One aromatic side chain, a phenylalanine, stands out among the lysines, methionine and small polar residues of this binding site. The target is a GatB/YqeY domain-containing protein from Paenisporosarcina, and the binder is an 84-residue minibinder. Every structure and every change in binding described here is a model's prediction, not an observation.

Target sequence: MLKEKLKAEFKSAMRNKEVLKKGILTMIISNITTAEKEKGTELTEIEVLAIVQRELKQTKQALVEAEKAERQDNIDYGKEKIAIIESYLPQMMTADEIRALLVENGIGSGTNMGEAMKVIKPLVAGKADNALVSKTVKEVIA

Starting binder sequence: MVFDIEDEFDVDQMDFRELVELLERIMDRFKEFLRRHRDPRARRRAMRAYADIFRRIKRRVDDKFYRELIDFFMEELEEELRRQ

Computed backbone of the complex, before any changes:
């Protein structure tokens, strides 16, 4: 579960004296616990994921501003933060991975779109962006 | 002078960030004491006093993760004394 992974990473960052990672995890875990207090119950896995993804989006936006300002220290800082936050998110399947899975399951040129989606959707559920799946299927069956 | 946790802070109402900041502030005070005082007896006495502060906080906290974090800081007192 993502919440427990974040807590374990926090303890590791504390032990290894990883100051930047500890700071990021403190903010993320605090956002989770605050949201749980407001909700009155534990967040779902999807809700925890949304908090982490929102932090990633905000960090990427800050990097864009640092690049416009040409402040190299802020650029390096932002890139390091993004790498850390991304390491906590489930890896979404790439187009190449989806393509390989389609081929492995006998989907290729001439396959019906509906049939291909019916086969691949349960296999990639929660692991792939739906738009990328559809795009990749269209490419493979063409 | 030891900071009176029960009178100045509502530990029961602290969120995660507030607790981490409190624990780190206490540890920083201990580290500063060690830098300023080299007498081994005074340093060991301080370590025991700061450990007692962490124990008092832990008695006010029910969350398992928060209690584990406090245990981590108590272990760090011994490490910091050994390191310096």
């Amino acid at each position: 579960m993502l919440k427990e992974k974040l807590k374990a990473e926090f303890k590791s960052a504390m032990r290894n004296k990883e100051v930047l990672k500890k700071g990021i995890l403190t903010m993320i875990i605090s956002n989770i616990t605050t949201a749980e207090k407001e909700k009155g119950t534990e967040l779902t896995e999807i809700e925890v994921l949304a908090i982490v993804q929102r932090e990633l989006k905000q960090t990427k936006q800050a990097l864009v501003e640092a690049e416009k300002a040409e402040r190299q220290d802020n650029i390096d800082y932002g890139k390091e933060k993004i790498a850390i936050i991304e390491s906590y998110l489930p890896q979404m399947m790439t187009a190449d991975e989806i393509r390989a899975l389609l081929v492995e399951n006998g989907i290729g040129s001439g396959t019906n779109m509906g049939e291909a989606m019916k086969v691949i959707k349960p296999l990639v559920a929660g692991k792939a962006d739906n738009a990328l799946v559809s795009k990749t299927v269209k490419e493979v069956i063409a | 002078m030891v900071f009176d946790i029960e009178d100045e802070f509502d530990v029961d109402q602290m969120d995660f960030r507030e607790l981490v900041e409190l624990l780190e502030r206490i540890m920083d005070r201990f580290k500063e004491f060690l830098r300023r005082h080299r007498d081994p007896r005074a340093r060991r006495r301080a370590m025991r006093a700061y450990a007692d502060i962490f124990r008092r906080i832990k008695r006010r906290v029910d969350d398992k993760f928060y209690r584990e974090l406090i245990d981590f800081f108590m272990e760090e007192l011994e490490e910091e004394l050994r390191r310096q």

The phenylalanine is the target's F10. Around it lie target residues M14, T26, I29 and S30, and a ring of positive charge from K7, K11, K17 and K22. Two binder helices cover this surface in the starting model. From helix 1, binder F16 rests on F10, T26, I29 and S30, V20 also touches F10, and E24 pairs with K22. From helix 3, binder F65, L69, F72 and F73 supply greasy contacts, while E68 and E76 form salt bridges with K11 and K17. Binder R83 sits awkwardly near K17, positive beside positive.

## Trial 1: F65L/L69H

This mutant changes two helix 3 positions, and together the substitutions are predicted to impair binding severely. In the working design, binder F65 lies against target K7 and K11, and L69 against F10 and M14. The model finds no reliable placement for the mutant, so there are no new contacts to read. Putting a polar histidine where leucine met F10 and M14 may contribute, but the pair cannot be separated. The starting design remains the working design.

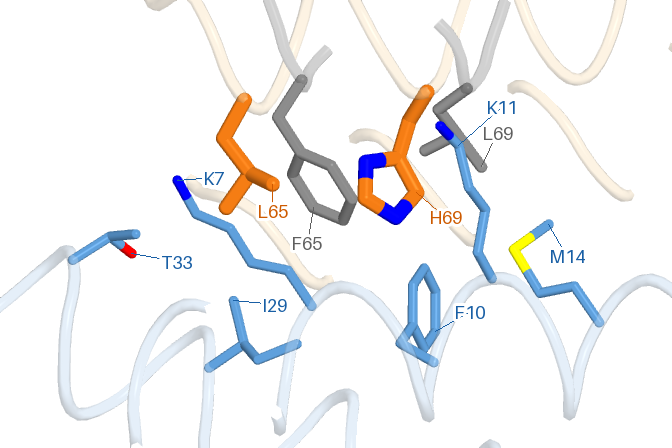
Close-up of F65L/L69H with target residues K7, F10, K11, M14, I29 and T33; the old side chains are gray, the new ones orange and the target's residues blue. The close-ups each come from a single predicted structure, whose polar contacts are dashed; only those that persist from model to model count as bonds in the text.

## Trial 2: F16Y/E76Q

One substitution falls on each helix, and predicted affinity falls sharply. Binder Y16 keeps I29 and S30 of the target but loses F10 and T26. Q76 gives up the salt bridge with K17 and only grazes R15. Elsewhere, F65 gains T33, Y66 hydrogen-bonds to K37, and E68 trades K11 for K7. A likely factor is that neutral glutamine cannot replace glutamate's charge pairing with lysine. The working design is unchanged.

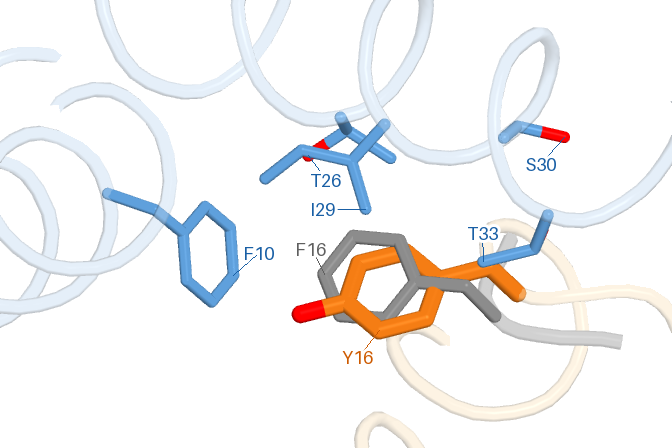
Close-up of F16Y with target residues F10, T26, I29, S30 and T33.

## Trial 3: E24D/F73Y

This mutant shortens an acid on helix 1 and adds a hydroxyl on helix 3; it is predicted to improve binding. Binder D24 keeps the salt bridge with target K22. Y73 stays against M14, as F73 did, and adds a hydrogen bond to K22. V20 now reaches T26 as well as F10. The extra polar contact with K22 may help, though the trial does not isolate it. Both substitutions are carried forward in the new working design.

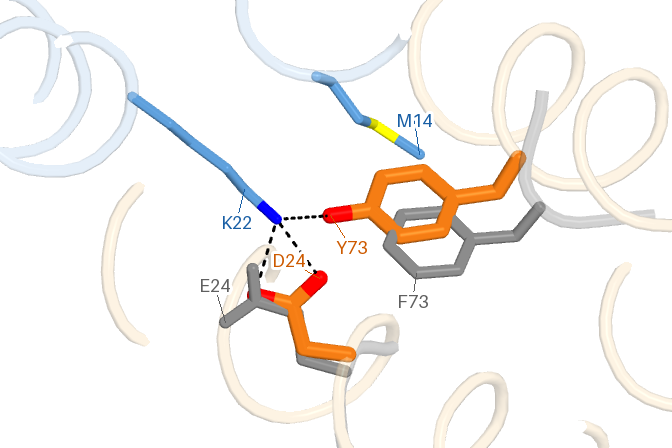
Close-up of F73Y and E24D with target residues M14 and K22.

## Trial 4: Q13R/V20P

Here a loop residue and a helix 1 residue change together, and the mutant is predicted to be strongly deleterious. Binder Q13 has no lasting contact with the target, whereas V20 touches F10 and T26. With R13 and P20 in place, the model can no longer position the binder with confidence. Proline tends to disrupt a helix, which is a plausible cause, since V20 lies within one. The working design stays as it was.

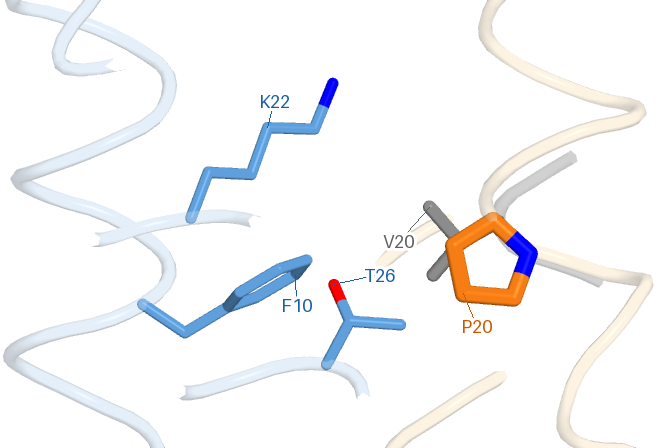
Close-up of V20P with target residues F10, K22 and T26.

## Trial 5: F72S/E80D

Both substitutions are on helix 3, and their combined effect is predicted to be neutral. Binder F72 lies over target K11, M14 and R15; the smaller S72 keeps only M14. E80 has a salt bridge with K17, which the shorter D80 almost loses. Losing this much contact at so little predicted cost suggests that the phenylalanine's contacts with two charged residues were worth little. The mutant is not carried forward.

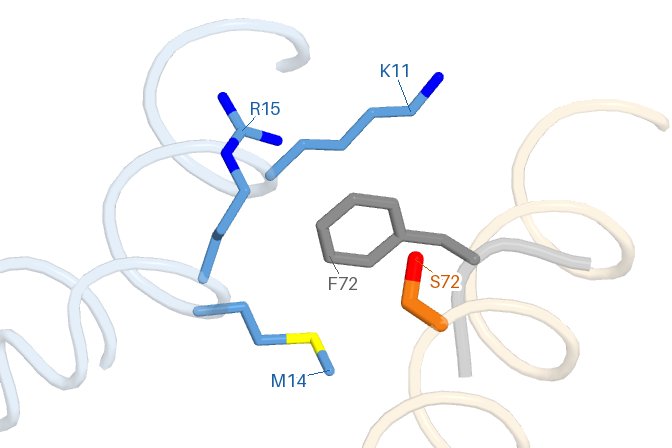
Close-up of F72S with target residues K11, M14 and R15.

## Trial 6: D24Y/F65Y

Tyrosine enters at one position on each helix, and predicted affinity drops steeply. In the working design, binder D24 pairs with target K22 and F65 rests on K7. The mutant has no dependable modelled placement. Tyrosine at 24 removes a negative charge that faces a lysine, which may be part of the problem, but the share of each substitution is unknown. The working design is kept.

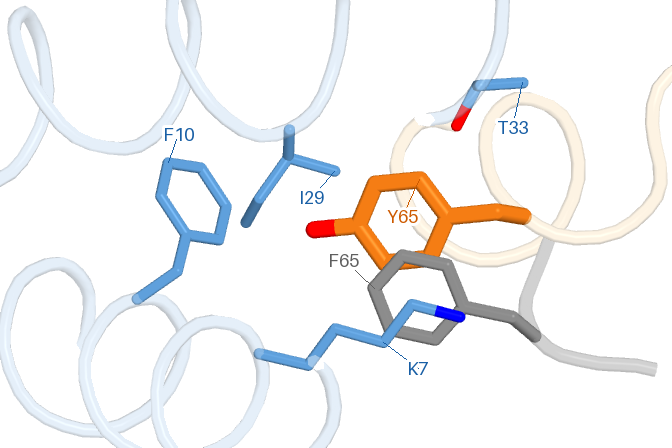
Close-up of F65Y with target residues K7, F10, I29 and T33.

## Trial 7: F16K/F65Y

With lysine at 16 and tyrosine at 65, the mutant is predicted to impair binding badly. The binder takes up a different pose. K16 hydrogen-bonds to target S30 and T34 but leaves F10, T26 and I29, while Y65 moves from K7 onto those same three residues. A charged lysine is probably a poor substitute for phenylalanine at a greasy contact, and the tyrosine does not make up for it. Neither substitution is retained.

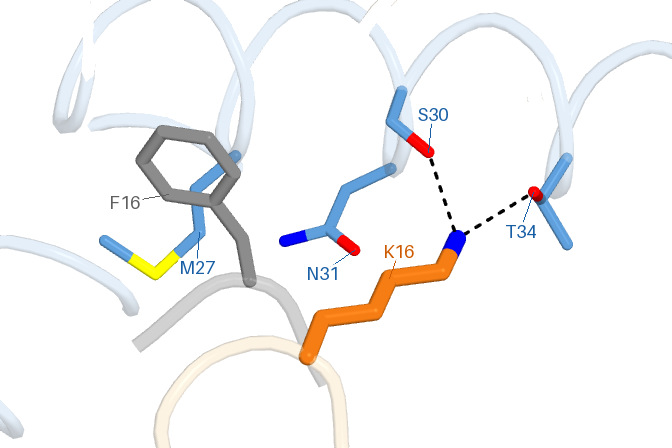
Close-up of F16K, with the old binder laid onto the new pose, and target residues M27, S30, N31 and T34.

## Trial 8: F72D/E76N

This helix 3 pair is predicted to be neutral. Binder D72 keeps target M14, gives up K11, and replaces F72's packing on R15 with a salt bridge. E76, which in this working design only brushes M14, becomes N76 with no lasting contact. The new charge pairing may compensate for the lost aromatic surface. The working design does not change.

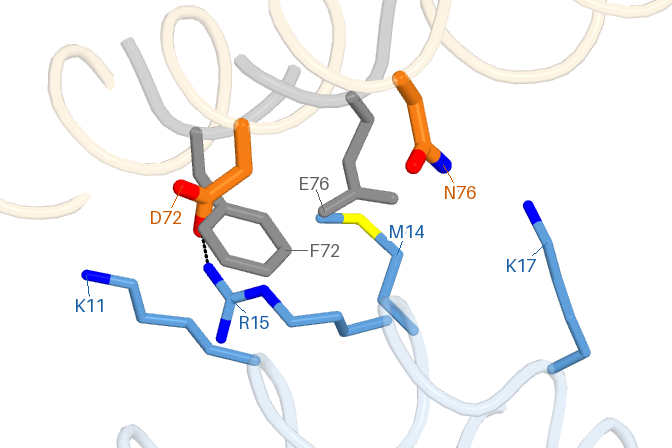
Close-up of F72D and E76N with target residues K11, M14, R15 and K17.

## Trial 9: F16L/E76D

Leucine replaces the helix 1 phenylalanine while D76 shortens an acid, and the mutant is predicted to impair binding. Binder L16 holds target T26, I29 and S30 but loses F10, and V20 loses F10 too. D76 gains a salt bridge with K17, and F65 picks up F10. Leucine is smaller and lacks an aromatic ring, so it may cover F10 less well; the gains evidently do not compensate. The working design stands.

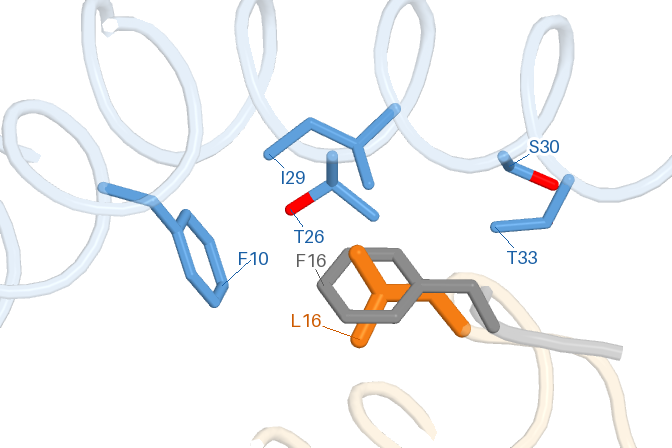
Close-up of F16L with target residues F10, T26, I29, S30 and T33.

## Trial 10: R17Q/D24R

Two helix 1 substitutions that alter charge are predicted to be deleterious together. Binder Q17 still rests on target T26, as R17 did. R24, however, has no steady contact where D24 paired with K22, even though F65 gains F10 and I29. The likeliest reason is charge, since arginine and lysine repel each other. Neither substitution is adopted.

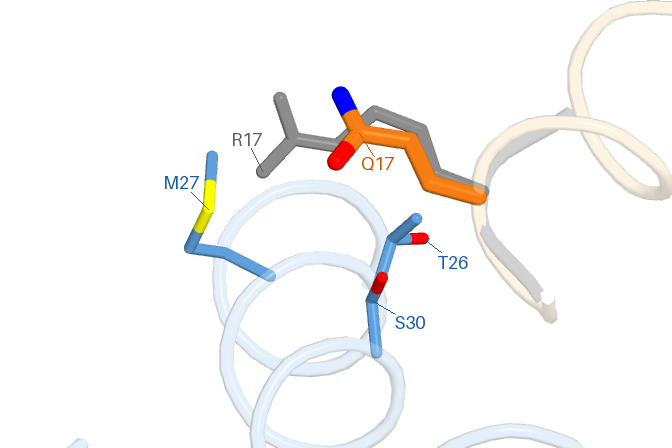
Close-up of R17Q with target residues T26, M27 and S30.

## Trial 11: Y66D/F72D

Two aromatic residues on helix 3 become aspartates, and binding is predicted to improve. Binder Y66 had only slight contact with target T33 and K37, and D66 has none. D72 exchanges F72's packing on K11 for a salt bridge, stays on M14 and leaves R15. The backbone of R17 also gains a hydrogen bond to S30. Added negative charge suits a lysine-rich surface, but F72D was neutral alongside E76N, so it cannot claim the gain alone. Both substitutions join the working design.

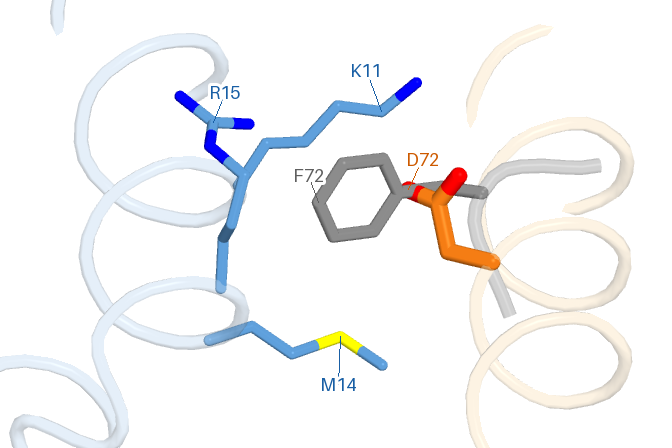
Close-up of F72D with target residues K11, M14 and R15.

## Trial 12: F16W/R83K

This mutant carries a larger aromatic on helix 1 and a lysine for arginine on helix 3; predicted affinity falls. Binder W16 keeps target T26, I29 and S30 but not F10. K83 remains a positive charge near K17, just like R83. F65 leaves K11 for K3 and I29, E68 swaps its K11 salt bridge for packing on K7, and the R17 backbone bond to S30 disappears. Tryptophan's extra bulk may disturb the fit. The working design remains in place.

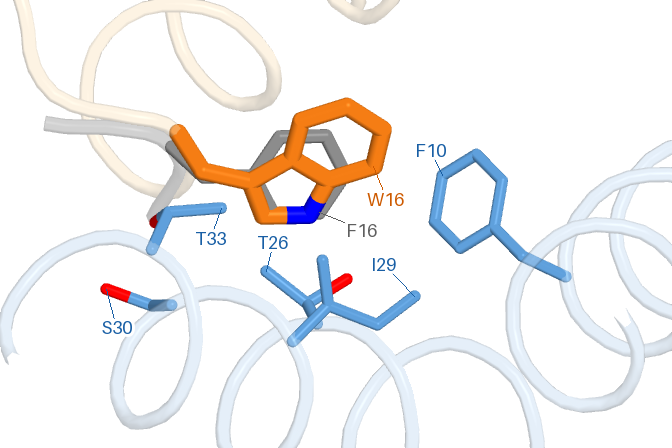
Close-up of F16W with target residues F10, T26, I29, S30 and T33.

## Trial 13: F65M/L69P

Two greasy helix 3 positions change, and the mutant is predicted to impair binding. Binder M65 has no steady contact, where F65 touched target K7 and K11. P69 keeps F10 but loses M14. D66 gains a salt bridge with K7 and D72 adds packing on K11, yet E68 loses its salt bridge with K11 and K31 drifts near K17, like charge to like. Proline's poor fit within a helix may matter here. The substitutions are dropped.

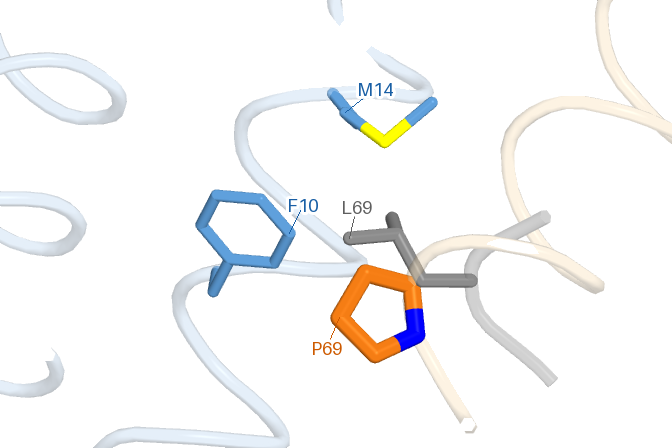
Close-up of L69P with target residues F10 and M14.

## Trial 14: F16Y/R17P

Neighboring helix 1 residues change, and the mutant is predicted to be strongly deleterious. The pose shifts. Binder Y16 keeps target T26, I29 and S30 but misses F10. P17 touches T26 and S30 without R17's backbone hydrogen bond to S30. On helix 3, F65 moves from K11 to K3, E68 from K11 to K7, and L69 loses M14; K31 also approaches K17. Proline within the helix is a reasonable suspect, though F16Y is present too. The working design is untouched.

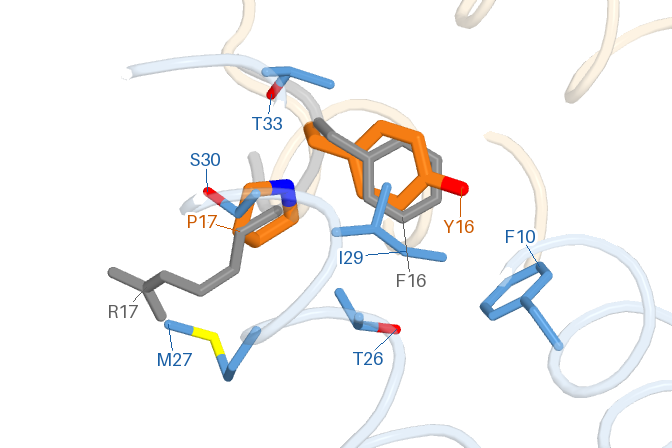
Close-up of F16Y and R17P with target residues F10, T26, M27, I29, S30 and T33.

## Trial 15: K31E/E79Y

These substitutions fill two positions without steady contacts, and the result is predicted to be neutral. Binder E31 forms a salt bridge with target K17, and Y79 lies on R15. E68 gains a salt bridge with K7, and F65 trades K11 for K3 and I29. Against that, F16 loses F10 and R17's backbone loses S30. New charge pairing may simply offset the contacts lost elsewhere. Neither change is carried forward.

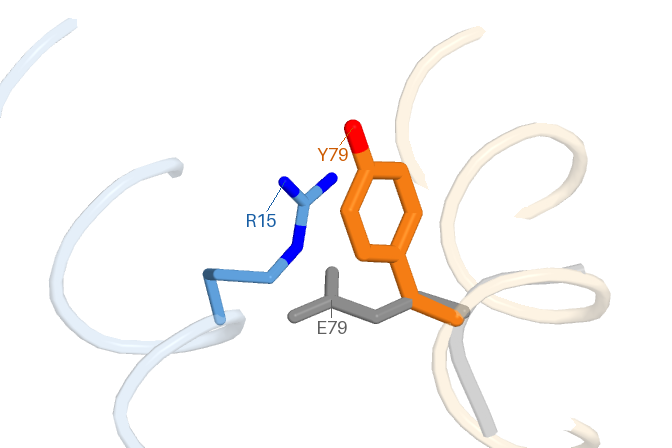
Close-up of E79Y, with the old binder laid onto the new pose, and target residue R15.

## Trial 16: D24Y/L69W

Large aromatics replace an acid on helix 1 and a leucine on helix 3, and predicted affinity falls dramatically. Binder D24 had paired with target K22, and L69 had covered F10 and M14. The model offers no trustworthy arrangement for the mutant. Loss of the negative charge facing K22 may contribute, as may tryptophan's bulk, but the contacts cannot settle it. The working design is retained.

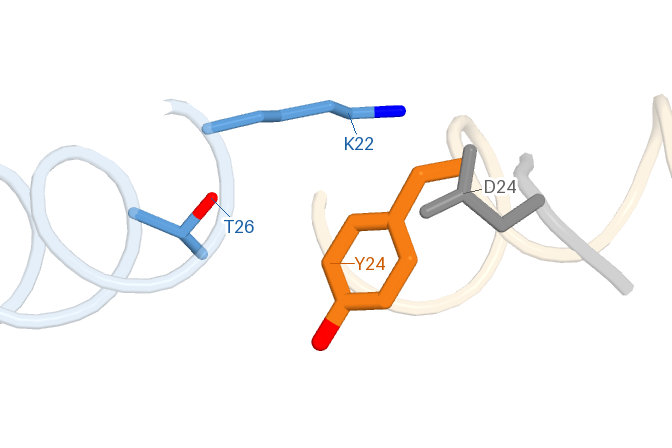
Close-up of D24Y, with the variant laid onto the earlier design's pose, and target residues K22 and T26.

## Trial 17: L69T/Y73Q

Two more helix 3 substitutions are predicted to be neutral together. Binder T69 still touches target F10 and M14. Q73 stays on M14 but loses Y73's hydrogen bond to K22. F65 gains F10 and I29, and E68 adds packing on K11, while D72 loses its salt bridge there. Threonine, though smaller and more polar than leucine, seems able to preserve the essential contacts. The mutant does not replace the working design.

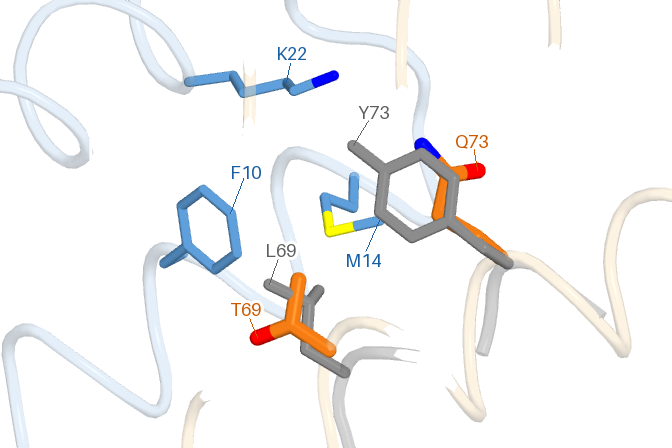
Close-up of L69T and Y73Q with target residues F10, M14 and K22.

## Trial 18: D24S/E76S

Serine replaces an acid on each helix, and the mutant is predicted to impair binding. Binder D24's salt bridge with target K22 shrinks to a faint touch, and E76's salt bridge with K17 vanishes. F65 gains F10, which does not rescue the mutant. Serine carries no charge to pair with lysine, so losing both salt bridges is the natural explanation. The working design stays.

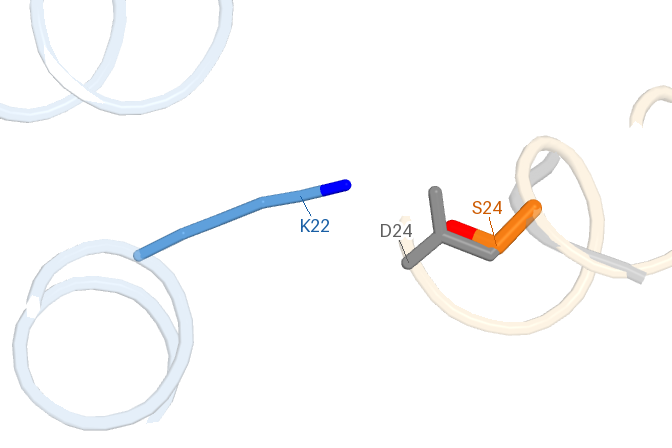
Close-up of D24S with target residue K22.

## What this target wants

The best design is the mutant from trial 11, which carries E24D, F73Y, Y66D and F72D relative to the start. Its binding is predicted to be much stronger than the starting design's.

Final binder sequence: MVFDIEDEFDVDQMDFRELVELLDRIMDRFKEFLRRHRDPRARRRAMRAYADIFRRIKRRVDDKFDRELIDDYMEELEEELRRQ

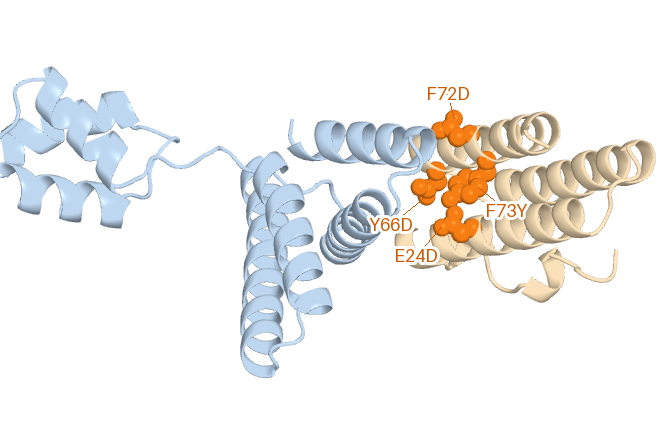
The whole final complex, with the target pale blue, the binder pale orange, and the side chains that differ from the start shown as orange spheres.

The predictions favor phenylalanine at binder position 16, over target F10, T26, I29 and S30. Tyrosine, lysine, leucine and tryptophan all appear in losing mutants, and all lose F10. Yet each came with a partner, and the neutral K31E/E79Y mutant also loses that contact, so F10 is not the whole story.

At position 24, facing target K22, an acid is favored. Aspartate and glutamate both form the salt bridge, while arginine, serine and tyrosine all occur in losing pairs. Phenylalanine is the safest choice at 65, although no trial isolates it. Position 69 needs contact with F10 and M14: leucine and threonine both provide it, while histidine, proline and tryptophan come with losses.

Position 72 is more forgiving. Serine and aspartate are both tolerated, and aspartate suits the nearby positive charge. At 73, tyrosine can reach M14 and K22, but the neutral Y73Q pairing suggests that its hydrogen bond is not indispensable. Acids at 68 and 76 can pair with the target's lysines, though the evidence at 76 is mixed and 68 was never changed.

What to avoid, on these predictions, is proline within the contacting helices, positive charge facing K22, and polar or charged replacements for F16. Binder R83 remains an open question: it still sits near K17, and lysine there leaves the like charges in place. A neutral or acidic residue at that position is untested.